Engineer: The target is Group-specific protein from Bacillales: MADRNHIKQLCSKFKGKEYGLVEFQNRLETAIFPDELEGFKHSLINELEEIRFTKLEENFYHLGLEVVEKILNRID

The starting antibody Fv, numbered sequentially along each chain, is: VH: QVQLVQSGAEVKKPGSSVKVSCKASGGTFSGKTISWVRQAPGQGLEWMGGIIPAIDATNYAQKFQGRVTITADESTSTAYMELSSLRSEDTAVYYCARNEHLPPNRVMDVWGKGTTVTVSS VL: QSVLTQPPSVSAAPGQKVTISCSGSSSNIGSYGVSWYQQLPGTAPKLLIYDNNKRPSGIPDRFSGSKSGTSATLGITGLQTGDEADYYCGTTDPNEFLSVVFGGGTKLTVL

In silico complex, binder last:
């Protein structure tokens, strides 16, 4: 419960552009996910890293929001 | 069984605005994406825009940019679509739909019954 | 003009099979799952097929879907007069967050 609210708050800060993609990844990496979601967390971090190193920077916000959508679908 | 309950039919004059509501019942709204789709008489389906209510993230089809506003209230599980500067060609049935699937595959699993908006002078 | 192209109408006799095509591009149908929606006269659309070939609970197996390259196909066997409806394909628009693109729709007449 508390960890889920923190993760949701990180997503809101990314949407509000308080975080760029790098900061969002860093914050997710240190966030405590429920144990059953550790594999999911790993996949999110890998996806964010792939975006950072293979996509045009102009697409980072759009692609990051798709990652947020995945997160919210799993944690809510 | 999630159901999407939409507000009733509207008759509007050109130049005015309409706000249609879409309330989820029998399930959760949080974490899901809500889309608005319209259908003019005798025409096909047209995506207008969508929202992730949990973080108030929106996007709109280019055709409606500047005229449409989509909002949501998570506490009441209700989404809203407001269309301004109405014209006769905005006469249509307006649907809300819930997207259940993860990106990149977007699927509209649950649909409201639609709200008829008639724009006449 | 729809991004996804469907025939405007198809027809077949009761008991027969019909297919409805949906043609797109490598960037949409070629890359993302296709969904199909049935709209019976005077009603809201209903999901028939998602992820190219999967049926939601309650959809009979005489409805099927497939995808090859940049084209998708809805198949309906054992046609019934109650299948008269408009049918729409849909898929992700990769360029727009949250966006869905629909075909122009196909009217099925059961003769």
């Amino acid at each position: 419960m508390a960890d889920r609210n923190h993760i949701k708050q990180l997503c809101s800060k990314f949407k509000g552009k308080e975080y760029g993609l790098v900061e969002f990844q860093n914050r997710l990496e240190t966030a405590i996910f429920p144990d059953e979601l550790e594999g999911f967390k790993h996949s999110l971090i890998n996806e964010l890293e792939e975006i950072r190193f293979t996509k045009l920077e102009e697409n980072f916000y759009h692609l990051g929001l798709e990652v947020v959508e995945k997160i919210l679908n799993r944690i809510d | 069984q999630v159901q999407l309950v939409q507000s009733g039919a509207e008759v509007k004059k050109p130049g005015s605005s309409v706000k249609v509501s879409c309330k989820a019942s029998g399930g959760t709204f949080s974490g899901k994406t809500i889309s608005w789709v319209r259908q003019a008489p005798g025409q096909g389906l047209e995506w207008m825009g969508g929202i992730i209510p949990a973080i108030d993230a929106t996007n709109y089809a280019q055709k409606f940019q500047g005229r449409v506003t989509i909002t949501a209230d998570e506490s009441t599980s209700t989404a809203y679509m407001e269309l301004s500067s109405l014209r006769s060609e905005d006469t249509a049935v307006y649907y809300c739909a819930r997207n259940e699937h993860l990106p990149p595959n977007r699927v509209m699993d649950v649909w409201g019954k639609g709200t008829t908006v008639t724009v006449s002078s | 003009q729809s991004v996804l192209t469907q025939p405007p109408s198809v027809s077949a006799a009761p008991g027969q099979k019909v297919t409805i095509s949906c043609s797109g591009s490598s960037s949409n149908i070629g890359s993302y799952g296709v969904s199909w929606y049935q709209q019976l006269p005077g009603t809201a659309p209903k999901l028939l097929i998602y992820d190219n070939n999967k049926r939601p609970s309650g959809i009979p197996d005489r409805f099927s879907g497939s995808k090859s390259g940049t084209s998708a196909t809805l198949g309906i066997t054992g046609l019934q007069t109650g299948d008269e409806a408009d049918y729409y394909c849909g898929t992700t628009d990769p360029n727009e967050f949250l966006s869905v693109v629909f075909g122009g729709g196909t009217k099925l007449t059961v003769l």

Analyst: Every structure and every effect on binding here is computed rather than measured.

Engineer: Would VH G31I+D56W be a stronger or a weaker candidate for binding?

Analyst: Neither; it is predicted to be equivalent, so the starting design remains the reference. In CDR-H1, I31 trades glycine's backbone hydrogen bond to target D76 for packing against target L72 and N73. In CDR-H2, W56 keeps the backbone bond to target K15. VH I55 gains a bond to that lysine, but VH I55 and A57 lose some packing, so gains and losses may cancel.

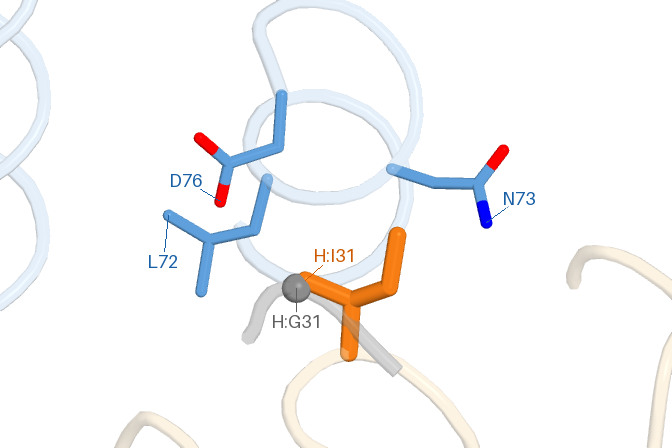
VH G31I beside target L72, N73 and D76, with the old side chain gray, the new one orange and target residues blue. These views use one predicted model apiece and draw its polar contacts as dashes; the text counts only contacts that most of the models share.

Engineer: Can I order VH K32Y+P103G without worrying about losing binding?

Analyst: No, predicted binding drops. In the reference, VH K32 grazes target N73, and P103 in CDR-H3 rests against target E69 and K70. The variant cannot be placed reliably. Glycine may loosen the loop, but either substitution could be responsible.

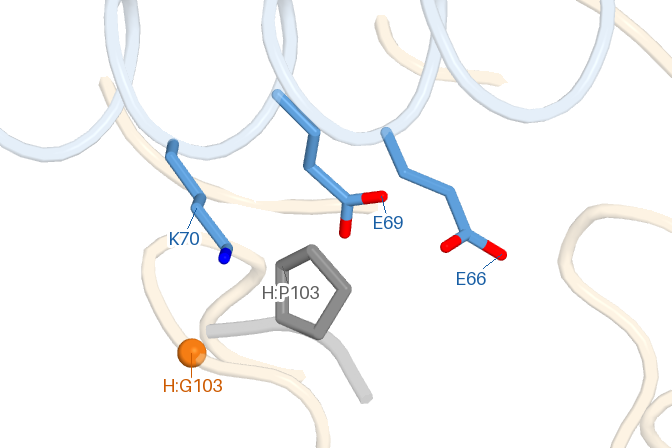
VH P103G laid onto the reference pose, with target E66, E69 and K70.

Engineer: Does VL E96N compromise binding relative to the reference?

Analyst: No, it is predicted to match it, and the reference stays. This CDR-L3 position loses a faint contact with target H62. The bond from VH G31 to target D76 and the contact of VH I55 with target S12 also go, apparently at little cost.

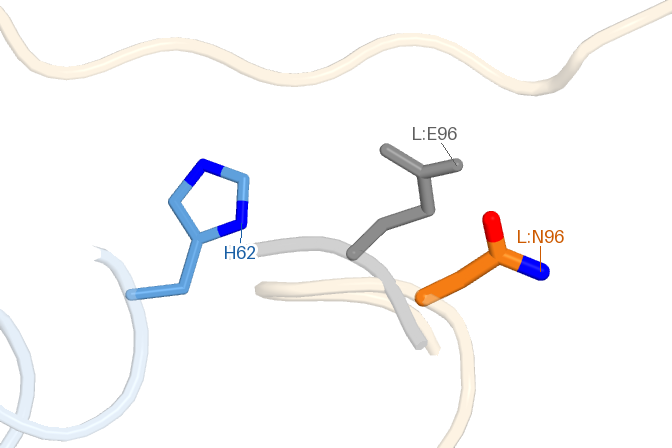
VL E96N with target H62.

Engineer: Is VH L102Q + VL F97A a stronger or a weaker candidate?

Analyst: Weaker, by prediction. VH L102 lies against target K70 and N73, and VL F97 against target L65. Removing both hydrophobic side chains plausibly costs packing, but the variant has no dependable pose and their effects cannot be separated.

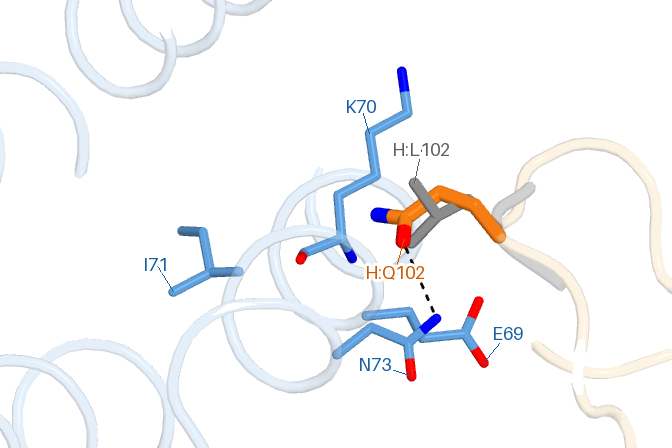
VH L102Q with target E69, K70, I71 and N73.

Engineer: Can I order VH G31K without losing binding?

Analyst: Yes, binding is expected to hold steady, leaving the reference unchanged. The pose shifts: K31 lies against target N73 and D76, and its backbone bond moves from D76 to N73. Placing a positive charge by that aspartate brings no evident net benefit.

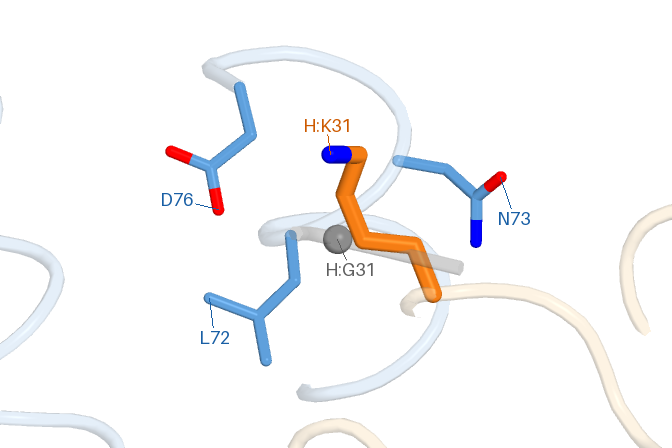
VH G31K with target L72, N73 and D76.

Engineer: Does VH G31Q + VL L98N compromise binding?

Analyst: Yes, the prediction is worse. VH G31 bonds to target D76 and VL L98 brushes target E69, but their replacements cannot be positioned with confidence. Since VH position 31 tolerates isoleucine and lysine, I suspect the loss of the leucine, though no variant isolates it.

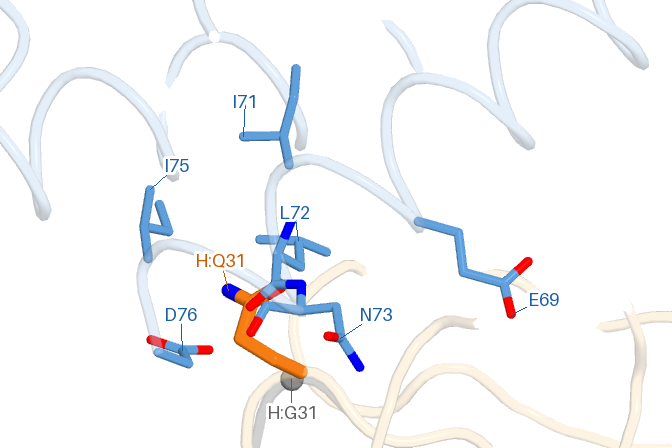
VH G31Q laid onto the reference pose, with target residues including L72, N73 and D76.

Engineer: Would VH T28H+E100D be stronger or weaker?

Analyst: Stronger, according to the prediction, and it becomes the reference. Neither residue at position 28 in CDR-H1 holds a target contact. In CDR-H3, E100's backbone bond to target N73 gives way to a light touch from the shorter aspartate, and VH R106 loses its salt bridge to target E66. These contacts don't explain the gain.

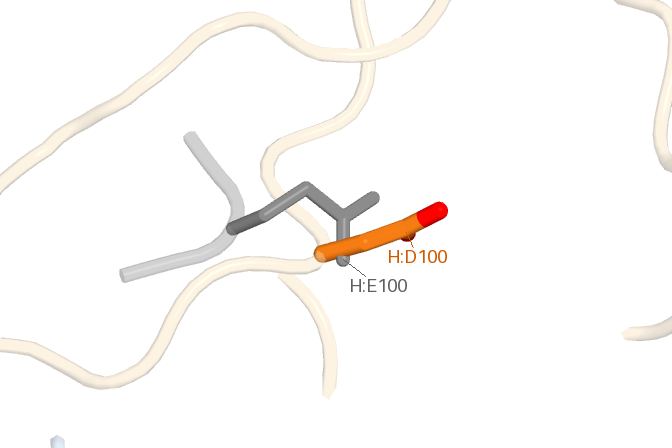
VH E100D, with no target residue close enough to draw.

Engineer: Can I add VH A54S+P103G without losing binding?

Analyst: No, predicted binding falls sharply, and no reliable pose emerges. In the reference, A54 in CDR-H2 just reaches target K8, while VH P103 sits against target E69 and N73. Both variants containing P103G fare worse, which suggests a cost from loop flexibility, although each carries another substitution.

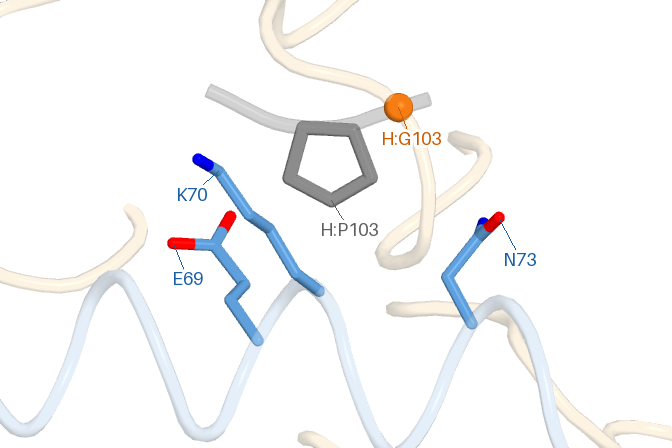
VH P103G laid onto the reference pose, with target E69, K70 and N73.

Engineer: Does VH P103Y compromise binding?

Analyst: No, it is a predicted improvement and is carried forward. Tyrosine gives up proline's packing against target E69 and N73 and makes no lasting contact itself. However, VH G31 and N99 gain hydrogen bonds to target N73, and VH H101 packs against it, while VH I55 leaves target C11. Replacing proline may let the loops settle around N73, whose amide can both donate and accept hydrogen bonds.

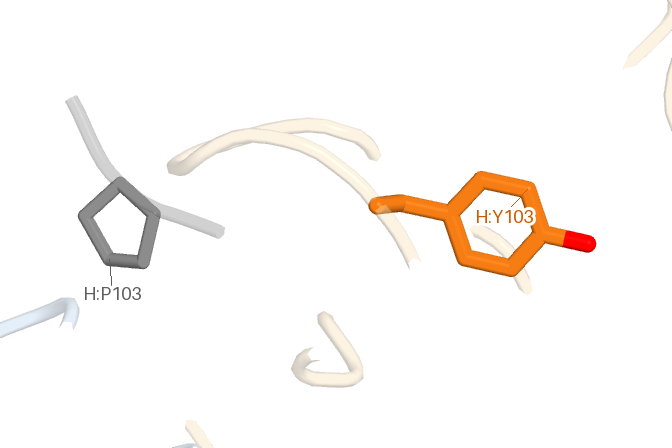
VH P103Y, with the old binder laid onto the new pose and no target residue close enough to draw.

Engineer: Is VH T33F a stronger or a weaker candidate?

Analyst: Far weaker, the prediction says. T33 in CDR-H1 lightly touches target E69 and N73. A bulky ring may not fit where the small, polar threonine sits, though the variant's pose is too uncertain to show that.

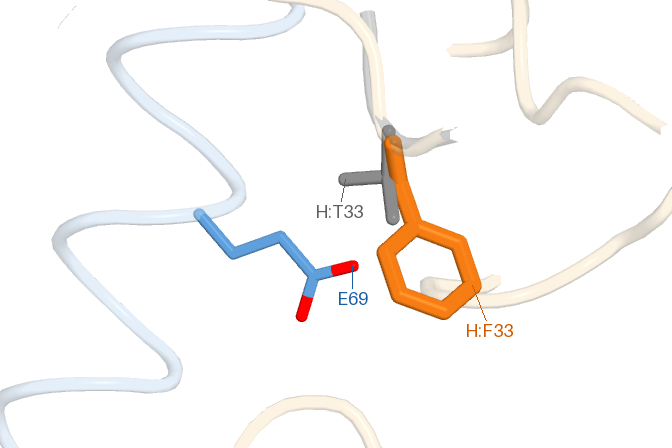
VH T33F with target E69.

Engineer: Can I order VH K32R+L102E without worrying about binding?

Analyst: Yes, binding is expected to improve greatly, and this becomes the reference. Like the lysine, R32 hydrogen-bonds to the backbone and side chain of target N73. VH position 102 now has no stable target contact as either leucine or glutamate. Arginine may offer better bonding geometry, or glutamate may suit an exposed site, but the contacts neither explain the gain nor assign the credit.

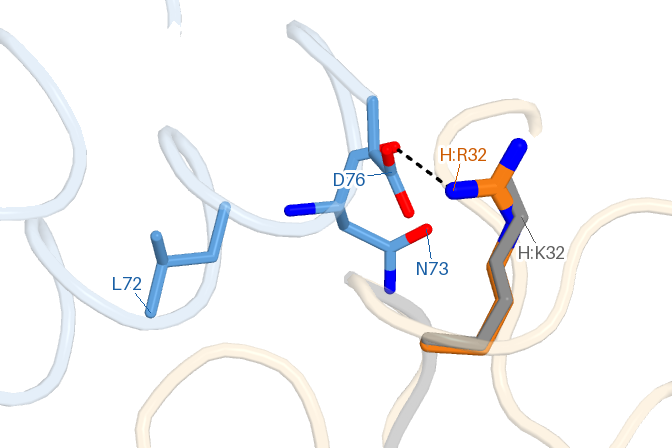
VH K32R with target L72, N73 and D76.

Engineer: Does VL P94V compromise binding?

Analyst: No, modelled binding matches the reference, which stays. Proline and valine both just skim target H62, so this CDR-L3 position appears peripheral.

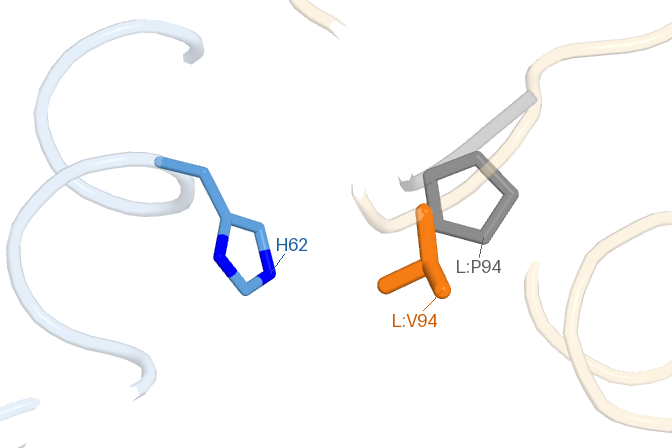
VL P94V with target H62.

Engineer: Would VH T33F + VL E96Q be stronger or weaker?

Analyst: Much weaker, as computed. VH F33 loses threonine's slight contact with target N73, and VL position 96 has no steady contact either way. VH G31 and N99 lose backbone bonds to target N73, and VH I52 comes off target L72. New contacts from VH H28, S30 and I55, to target D76, K8 and C11 respectively, fail to compensate.

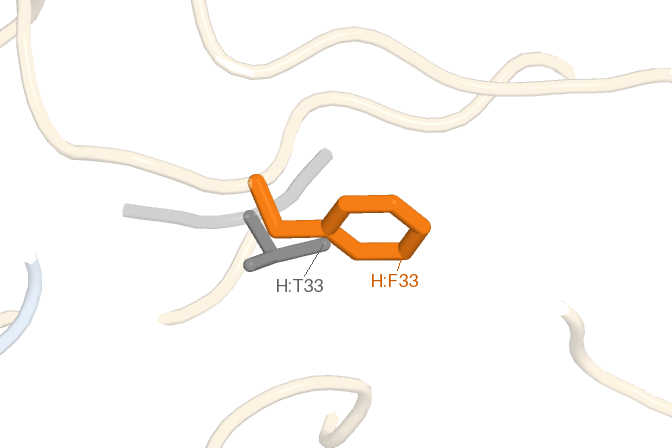
VH T33F, with no target residue near enough to show.

Engineer: Can I order VH S30N + VL F97L without losing binding?

Analyst: No, a large drop is predicted, with no trustworthy pose. VH S30 only grazes target D76, whereas VL F97 now nestles against target K15, L65 and E69. Leucine may be unable to cover that patch as the aromatic ring does, but S30N could contribute too.

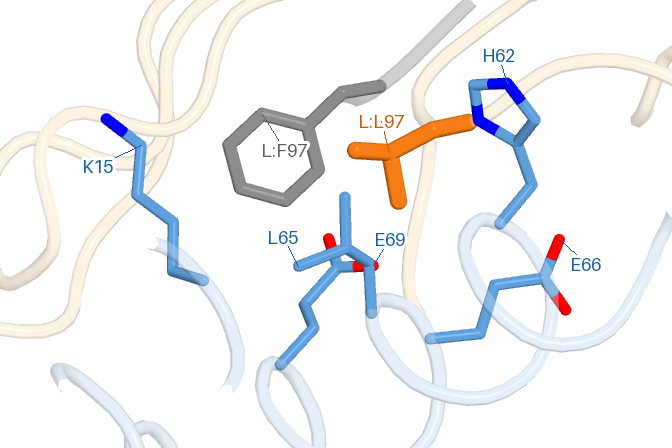
VL F97L with target K15, H62, L65, E66 and E69.

Engineer: Does VL E96Q alone compromise binding?

Analyst: No, it is predicted to match the reference and is not carried forward. Neither glutamate nor glutamine engages the target steadily, so the charge seems dispensable. That points to VH T33F as the cause of the loss when they are paired.

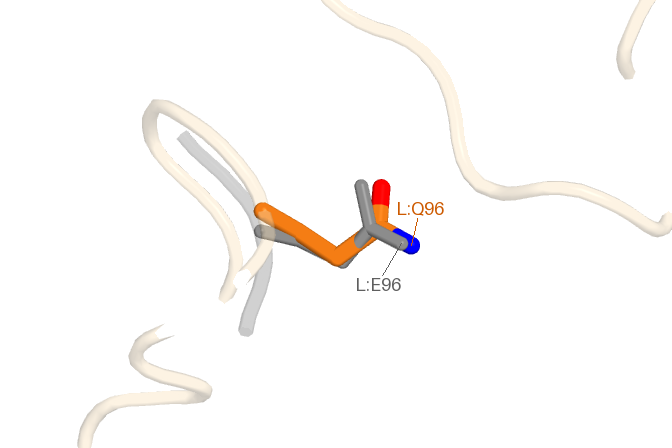
VL E96Q, with no target residue close enough to draw.

Engineer: Is VH T33F alone stronger or weaker on this reference?

Analyst: Far weaker in the prediction. The light contact with target N73 disappears and the pose shifts. VH N99 loses its backbone bond to target N73, VH I52 its packing against target L72, and VL Y32 its packing against target E66. The ring seems to disturb contacts well beyond its own position.

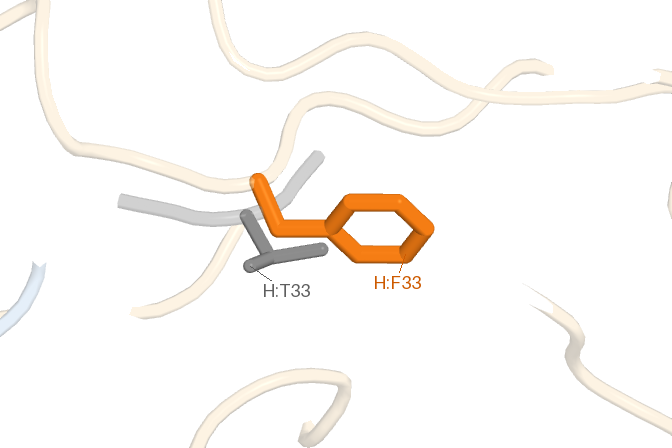
VH T33F, with no target residue within drawing range.

Engineer: Which design comes out best overall?

Analyst: The one carrying VH T28H+K32R+E100D+L102E+P103Y, with VL unchanged. It has a confidently modelled interface and is predicted to bind far better than the start: VH: QVQLVQSGAEVKKPGSSVKVSCKASGGHFSGRTISWVRQAPGQGLEWMGGIIPAIDATNYAQKFQGRVTITADESTSTAYMELSSLRSEDTAVYYCARNDHEYPNRVMDVWGKGTTVTVSS VL: QSVLTQPPSVSAAPGQKVTISCSGSSSNIGSYGVSWYQQLPGTAPKLLIYDNNKRPSGIPDRFSGSKSGTSATLGITGLQTGDEADYYCGTTDPNEFLSVVFGGGTKLTVL

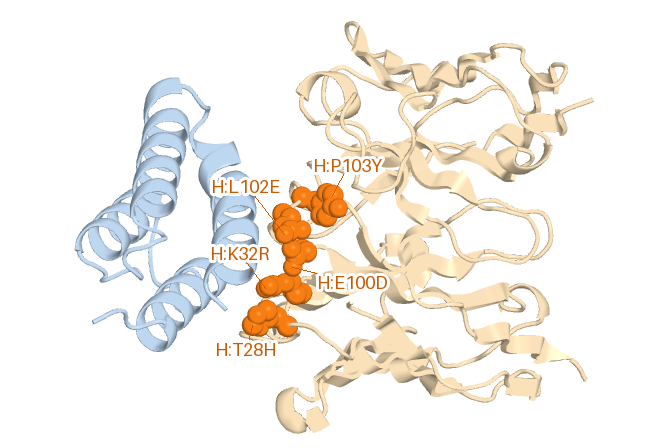
The whole final complex, with the target pale blue, the binder pale orange and side chains that differ from the start as orange spheres.

Engineer: What does this target want from a binder?

Analyst: The predictions favor hydrogen bonds gathered around target N73, supplied by VH R32 and N99 and the backbones of VH G31 and H101. Beside these lies hydrophobic packing: VH I52 and I55 against target L72, and the aromatic VL F97 across target K15, L65 and E69. The target's acidic residues take charged or polar partners, with VH R106 forming a salt bridge to E69 and VL Y32 hydrogen-bonding to E66.

Residues with little direct contact matter too. The predictions favor tyrosine at VH 103 and the small threonine at VH 33, while VH T28H+E100D and K32R+L102E are supported only as pairs. VL positions 94 and 96 tolerate the substitutions tried. The clearest thing to avoid is phenylalanine at VH 33. Glycine at VH 103 and replacements of VL F97 or L98 also look unfavorable, though that evidence comes only from combined substitutions.